Target, protein GrpE from Candidatus Berkelbacteria: MKKIVKKKVKKSSKIAELTNLVKIKQAELINLQNRFEAQKKSLFLYANENLILDILPILDNFKRSTEHLPKELENDNWAKGINLIEKQLEEMLKNNGLERIIVEIGNEFDPNLHDAIEGEGEKINEIVLDGYKLNSKVIRPAKVKVN

Starting antibody Fv: VH: EVQLQESGPSLVKPSQTLSLTCSVTGDSITKGAWSWIRKFPGNKLEYMGYINSAGKTFYHPSLKSRISITRDTSKNQHYLQLSSVTTEDTATYYCANQQFDYWGEGTLVTVSA VL: DIVLTQSPATLSVTPGDSVSLSCRASQSIKDKLHWYQQKSHESPRLLIKYADELESGIPSRFSGSGSGTDFTLSINSVETEDFGMYFCQQWKKRRLTFGGGTKLEIK

Here is the predicted structure of the unmutated complex.
Amino acid sequence: MKKIVKKKVKKSSKIAELTNLVKIKQAELINLQNRFEAQKKSLFLYANENLILDILPILDNFKRSTEHLPKELENDNWAKGINLIEKQLEEMLKNNGLERIIVEIGNEFDPNLHDAIEGEGEKINEIVLDGYKLNSKVIRPAKVKVN
Amino acid sequence: EVQLQESGPSLVKPSQTLSLTCSVTGDSITKGAWSWIRKFPGNKLEYMGYINSAGKTFYHPSLKSRISITRDTSKNQHYLQLSSVTTEDTATYYCANQQFDYWGEGTLVTVSA
Amino acid sequence: DIVLTQSPATLSVTPGDSVSLSCRASQSIKDKLHWYQQKSHESPRLLIKYADELESGIPSRFSGSGSGTDFTLSINSVETEDFGMYFCQQWKKRRLTFGGGTKLEIK
Repeated sequence: MKKIVKKKVKKSSKIAELTNLVKIKQAELINLQNRFEAQKKSLFLYANENLILDILPILDNFKRSTEHLPKELENDNWAKGINLIEKQLEEMLKNNGLERIIVEIGNEFDPNLHDAIEGEGEKINEIVLDGYKLNSKVIRPAKVKVN
Repeated sequence: EVQLQESGPSLVKPSQTLSLTCSVTGDSITKGAWSWIRKFPGNKLEYMGYINSAGKTFYHPSLKSRISITRDTSKNQHYLQLSSVTTEDTATYYCANQQFDYWGEGTLVTVSA
Repeated sequence: DIVLTQSPATLSVTPGDSVSLSCRASQSIKDKLHWYQQKSHESPRLLIKYADELESGIPSRFSGSGSGTDFTLSINSVETEDFGMYFCQQWKKRRLTFGGGTKLEIK
């Protein structure tokens, strides 16, 4: 009687220990699977982020050039061609998930979207550099000056 | 994935300067702004200030005579210095990005004689 | 400074209950309010942006509402993993401030 009870208690304690270990390992597997699926989704959405970030200065330069187009060149075919190239680049980037952060003078500063490089106030008084999102992630905040 | 990690001494004597490092991986610190926040005993959170992408700082006025936030872009790190500490500066210190969707693990700093 | 007053200071509930946490601003902050969860020994976790926008990866049982001065974080059917501290934070002014927090604890 005591030998059988002692053996059952020892075996039952070991089964409980191993059962708990199995449950822990199962939870770890589920967590790993969830992390792997999240990594796969992130890789799909953001694989081109660094390339897009390297292209953005080029887009910035196009926008700066077209903003300073002399009035006597507004109907020039060469200048129109440059504007078309800029819009084609912008559209290609948009088709790859790039979205410009819309900023207007007088808008309230939003630390989620903007980087205030000058000023201590709460209202945007200048847009210095356009900001961008890639598939809803802010990859470059808009650089602004505040009042 | 952006990750932040605070490091520095866990014990500082009164009147000394508290110095902490935030190491950032997964993104360049020059692309955005980075903040320091502390949590006092009793769960009170205080925003301390930030350093923006141009390297300019904004400090909470109550701290501006004692606080310095700097960076080293080659190491992708930013730093907190708080001078003339007292026991009231005992807190858990966090670094975070400007959007507060990435936080470091936090580091407890105790100011004690 | 904009003062954020959270109430109640402590809320004791049983898992499965639905709860609402209050945050009141000392002046209008429009929708410029975020909600954070902080469990014991963890960093704050962003839950709600712009008073009512659920952050990616946060369970749909969390929701936010309000504008101006009165804001509410709601948790529909509290789960055991939800116990901890909840903070509101305003960003209407660049001098950011946090509320005093609400502790959600098991009854």

The site centred on target residues E108 to E122, a stretch of loop and strand rich in acidic side chains. Heavy N52, S53 and Q98 hydrogen-bonded along it, light Y50 and W91 lay against target D110, and light K30 and K92 paired with target E108. Numbering is sequential along each chain, and antibody residues are marked heavy or light. All structures and outcomes here were computed, and none was measured in the laboratory.

## Mutant 1: light Y50N

Light Y50N underperformed the starting design in silico. The tyrosine had rested against target D110 and N112 and hydrogen-bonded to both. The mutant could not be placed reliably, so its contacts were unknown. The starting design remained the incumbent, the best so far and the parent of the next mutant.

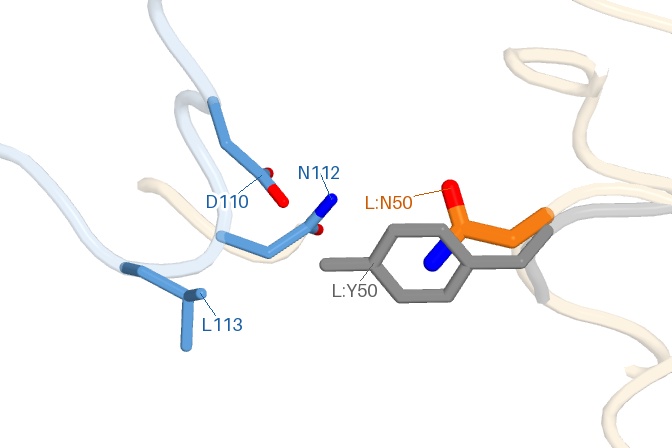
Light Y50N is overlaid on the earlier pose, with the old side chain gray, the new one orange, and target D110, N112 and L113 blue. In every panel, a dashed line is a polar contact in that particular model; only those that persist from model to model count as bonds in the text.

## Mutant 2: light Y50S

With light Y50S, predicted affinity fell. No dependable pose emerged, but serine keeps a hydroxyl, which suggested that this group was insufficient without the ring's reach and packing.

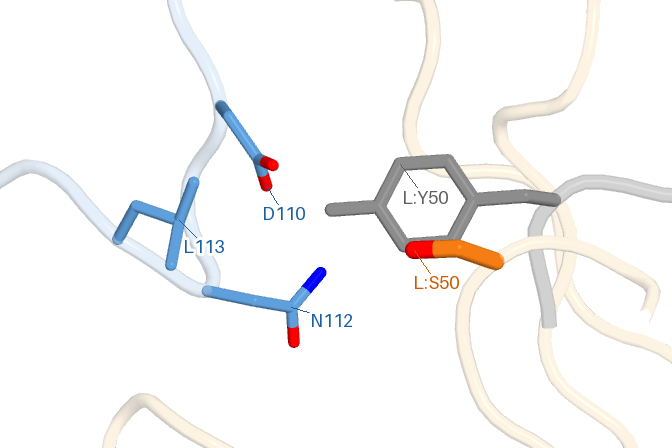
Light Y50S is shown beside target D110, N112 and L113.

## Mutant 3: heavy G32F

Heavy G32F was predicted to be advantageous and became the incumbent. Glycine had only grazed target P141, whereas phenylalanine packed against both I139 and P141. Covering this hydrophobic patch probably outweighed a new, unfavorable approach of heavy D27 to the similarly charged target E49.

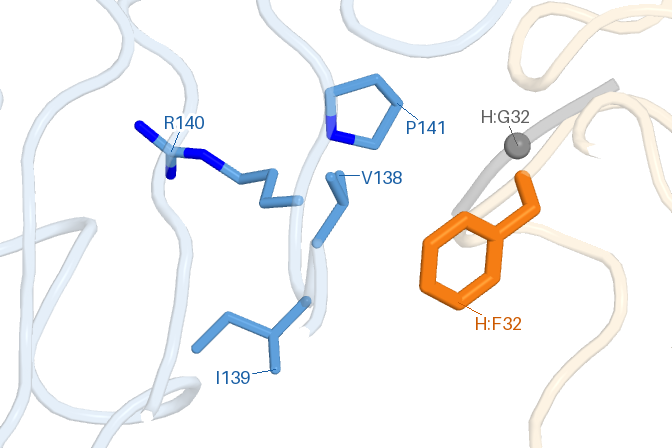
Heavy G32F is shown with target V138, I139, R140 and P141.

## Mutant 4: light Y50W

The light Y50W mutant was expected to be a weaker binder than the incumbent. Tyrosine had hydrogen-bonded to target D110 while packing against D110 and N112; the mutant's pose was uncertain. Aromatic character alone seemed inadequate, perhaps because tryptophan is bulkier and lacks the hydroxyl.

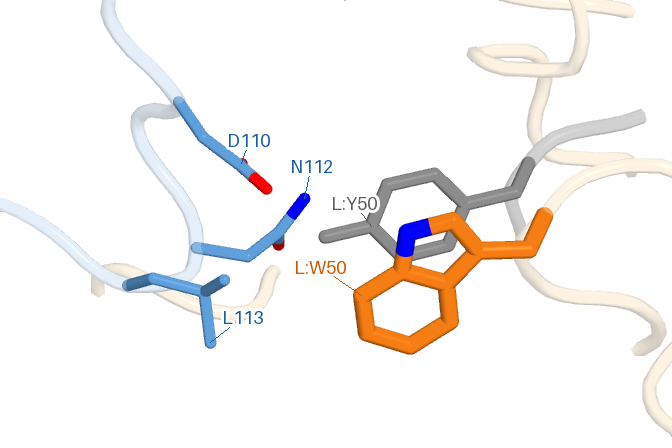
Light Y50W appears next to target D110, N112 and L113.

## Mutant 5: heavy K31R/light W91N

Predicted affinity rose with heavy K31R/light W91N, and both replacements were carried forward. Heavy K31 had only brushed target L53 and P141, while arginine packed against L53 and formed a salt bridge with E49. Light W91 had lain against target D110 and P111; asparagine kept the P111 contact and hydrogen-bonded to D110 and N112.

Elsewhere, the heavy chain gained packing against target D115, V138 and P141, while target N112 lost several earlier contacts. Both replacements plausibly suited their polar partners, but neither could be credited alone.

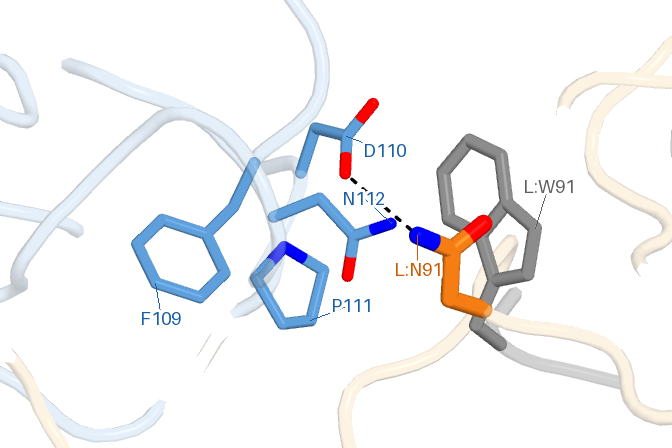
Light W91N is shown with target F109, D110, P111 and N112.

## Mutant 6: light K92L

Light K92L was predicted to be tolerated, with no clear gain, so the incumbent stayed. Lysine's salt bridge and packing with target E108 gave way to glancing contacts with E108 and F109, and light R94 lost its hold on target G119 and E122. New contacts, including a hydrogen bond from heavy N52 to target D115, may have compensated.

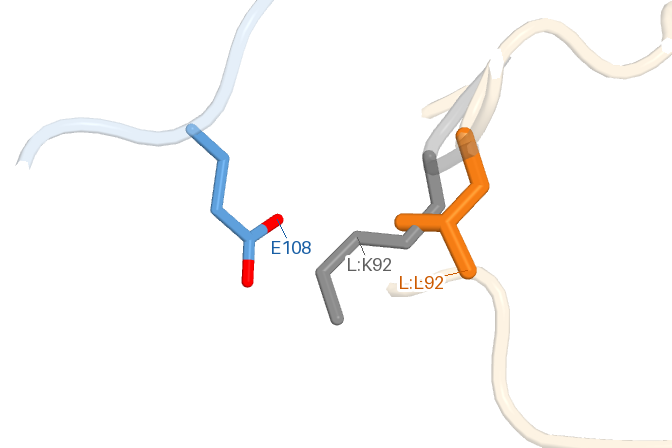
Light K92L is drawn beside target E108.

## Mutant 7: light Y50G

Light Y50G underperformed in silico. Glycine made no lasting contact in place of tyrosine's hydrogen bond and packing with target D110, and light K30 lost its salt bridge to target E108. Taken with asparagine, serine and tryptophan, this suggested that the position needed ring and hydroxyl together.

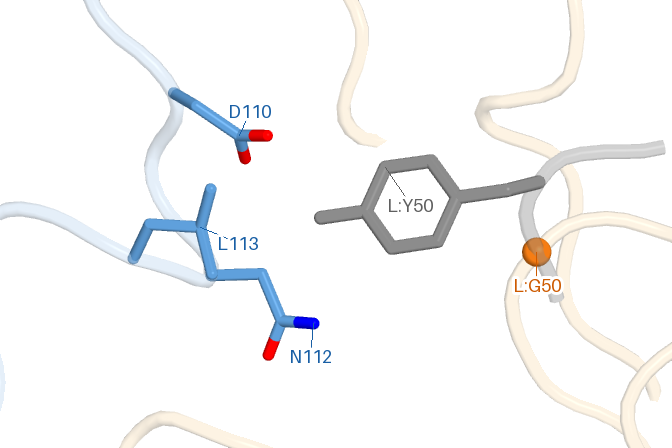
Light Y50G is shown near target D110, N112 and L113.

## Mutant 8: heavy F32Q

Heavy F32Q lowered predicted affinity. Phenylalanine had covered target V138, I139 and P141, whereas glutamine found no stable partner, and heavy N52 lost its packing against target D115. A polar amide was probably a poor match for the nonpolar patch.

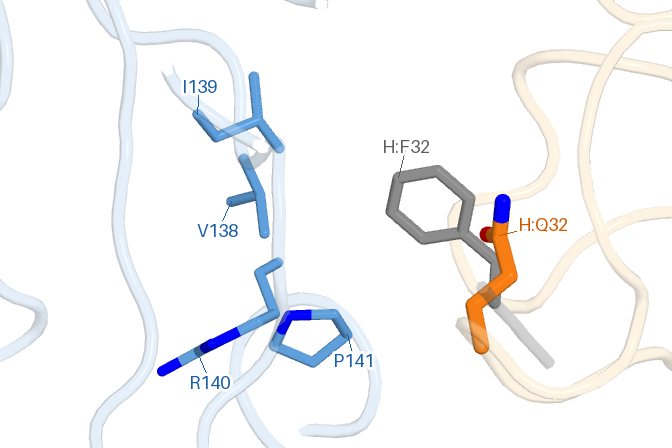
Heavy F32Q appears with target V138, I139, R140 and P141.

## Mutant 9: heavy S53P/F100P

Heavy S53P/F100P was predicted to be severely damaging. Heavy S53 had hydrogen-bonded to target D115, heavy F100 had made no persistent target contact, and the mutant could not be positioned with confidence. Proline lacks both a hydroxyl and a backbone NH, and could also have distorted either loop. The two effects could not be separated.

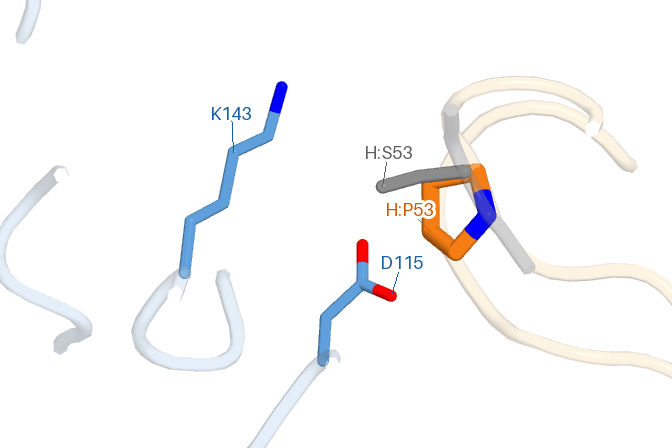
Heavy S53P is shown with target D115 and K143.

## Mutant 10: heavy Q98Y

Predicted affinity fell sharply with heavy Q98Y. Glutamine had hydrogen-bonded to target D115 and the backbone of P111 and H114, and packed against P141. Tyrosine merely rested on P111, and the contacts of neighboring heavy Q99 shifted. The amide, both donor and acceptor, apparently served a network that the large ring could not.

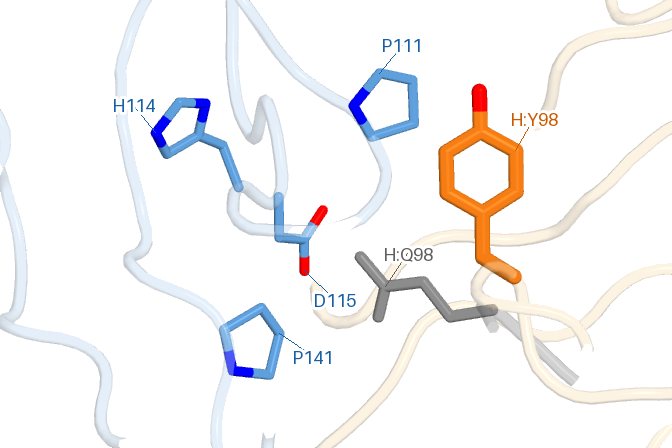
Heavy Q98Y is drawn among target P111, H114, D115 and P141.

## Mutant 11: light K93G

Light K93G left predicted affinity essentially unchanged and was not kept. Lysine's packing against target E122 dwindled to faint contact with P111 and E122. Heavy Q98 lost its hydrogen bonds to the target backbone, while heavy N52 gained one to target D115. The contacts did not readily explain the even outcome.

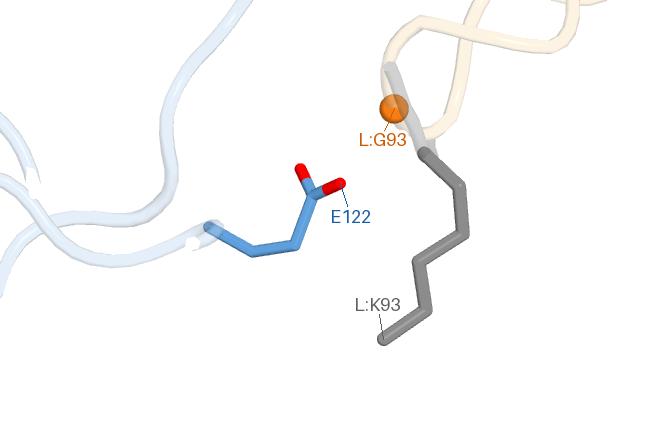
Light K93G is shown beside target E122.

## Mutant 12: heavy Y50R

Heavy Y50R outperformed the incumbent in silico by a wide margin and replaced it. This CDR-H2 tyrosine had scarcely reached target F109, whereas arginine hydrogen-bonded to the backbone of target P111. Its long, positive side chain may also have suited the acidic surroundings, since a single bond hardly explained so large a gain.

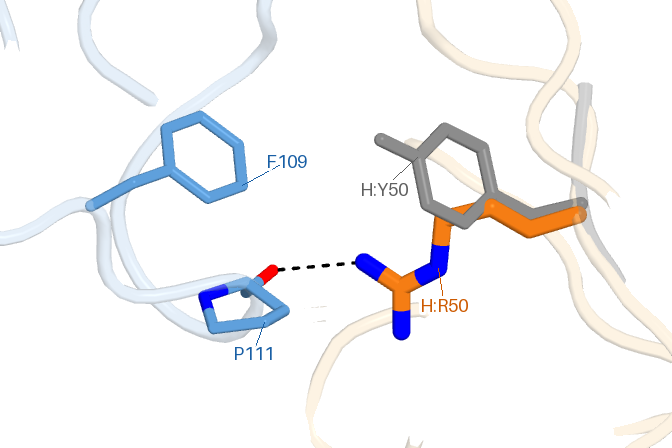
Heavy Y50R appears with target F109 and P111.

## Mutant 13: light R94Y

A weaker binder was expected from light R94Y. Arginine had packed against target F109, E120 and E122 and hydrogen-bonded to the backbone of G119 and G121, while its own backbone bonded to E122. Tyrosine only skimmed this region. New polar contacts from heavy K56 and light K93 apparently did not repay the loss.

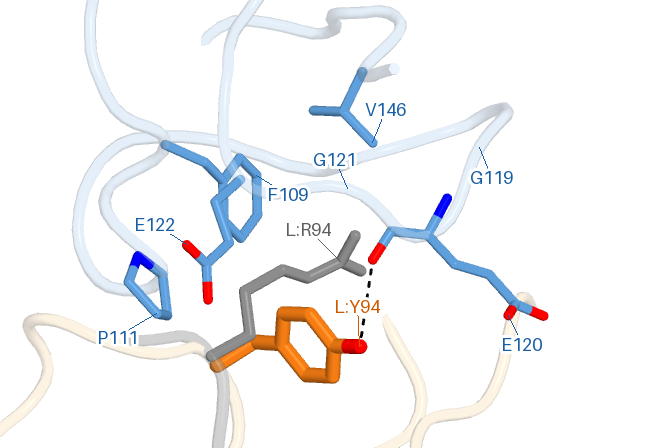
Light R94Y is shown with target F109, P111, G119 to E122, and V146.

## Mutant 14: heavy F32L

Heavy F32L performed about as well as the incumbent in silico and was not adopted. Phenylalanine's packing against target V138, I139 and P141 shrank to slight contact with V138 and P141, but heavy R31 gained packing against target I139, and light L96 against target P111. Given the glycine and glutamine results, hydrophobic bulk seemed to matter more than aromaticity.

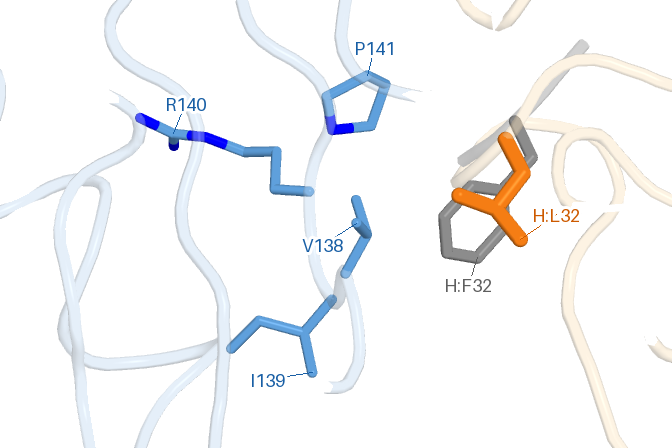
Heavy F32L is drawn beside target V138, I139, R140 and P141.

## What the predictions favored

The best design carried heavy K31R/G32F/Y50R and light W91N: VH: EVQLQESGPSLVKPSQTLSLTCSVTGDSITRFAWSWIRKFPGNKLEYMGRINSAGKTFYHPSLKSRISITRDTSKNQHYLQLSSVTTEDTATYYCANQQFDYWGEGTLVTVSA VL: DIVLTQSPATLSVTPGDSVSLSCRASQSIKDKLHWYQQKSHESPRLLIKYADELESGIPSRFSGSGSGTDFTLSINSVETEDFGMYFCQQNKKRRLTFGGGTKLEIK

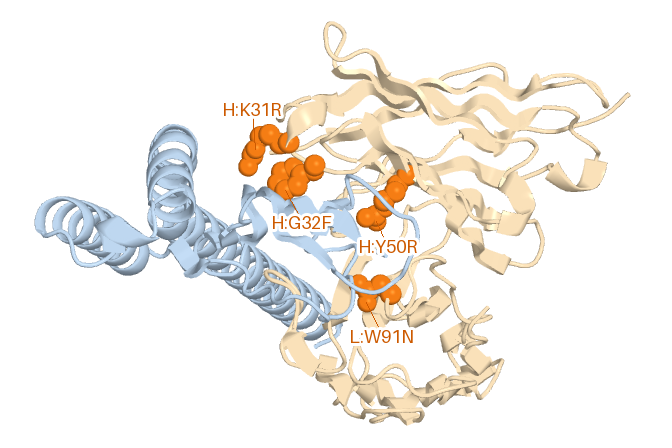
The whole complex is shown with the target pale blue, the binder pale orange, and side chains that differ from the start as orange spheres.

This design was expected to be a far stronger binder than the start, and its interface was modelled with confidence. Around target D110 to D115, the predictions favored well-placed hydrogen-bonding groups: tyrosine at light 50, glutamine at heavy 98 and arginine at heavy 50. They also favored arginine at light 94 for the target's G119 to E122 loop, and phenylalanine or leucine at heavy 32 by the target's hydrophobic V138, I139 and P141. Heavy R31 and light N91 were favored as a pair, while light 92 and 93 each tolerated the loss of a lysine.

The predictions argued against shrinking or enlarging light Y50, placing glycine or glutamine at heavy 32, putting tyrosine at heavy 98 or light 94, and introducing prolines together at heavy 53 and 100.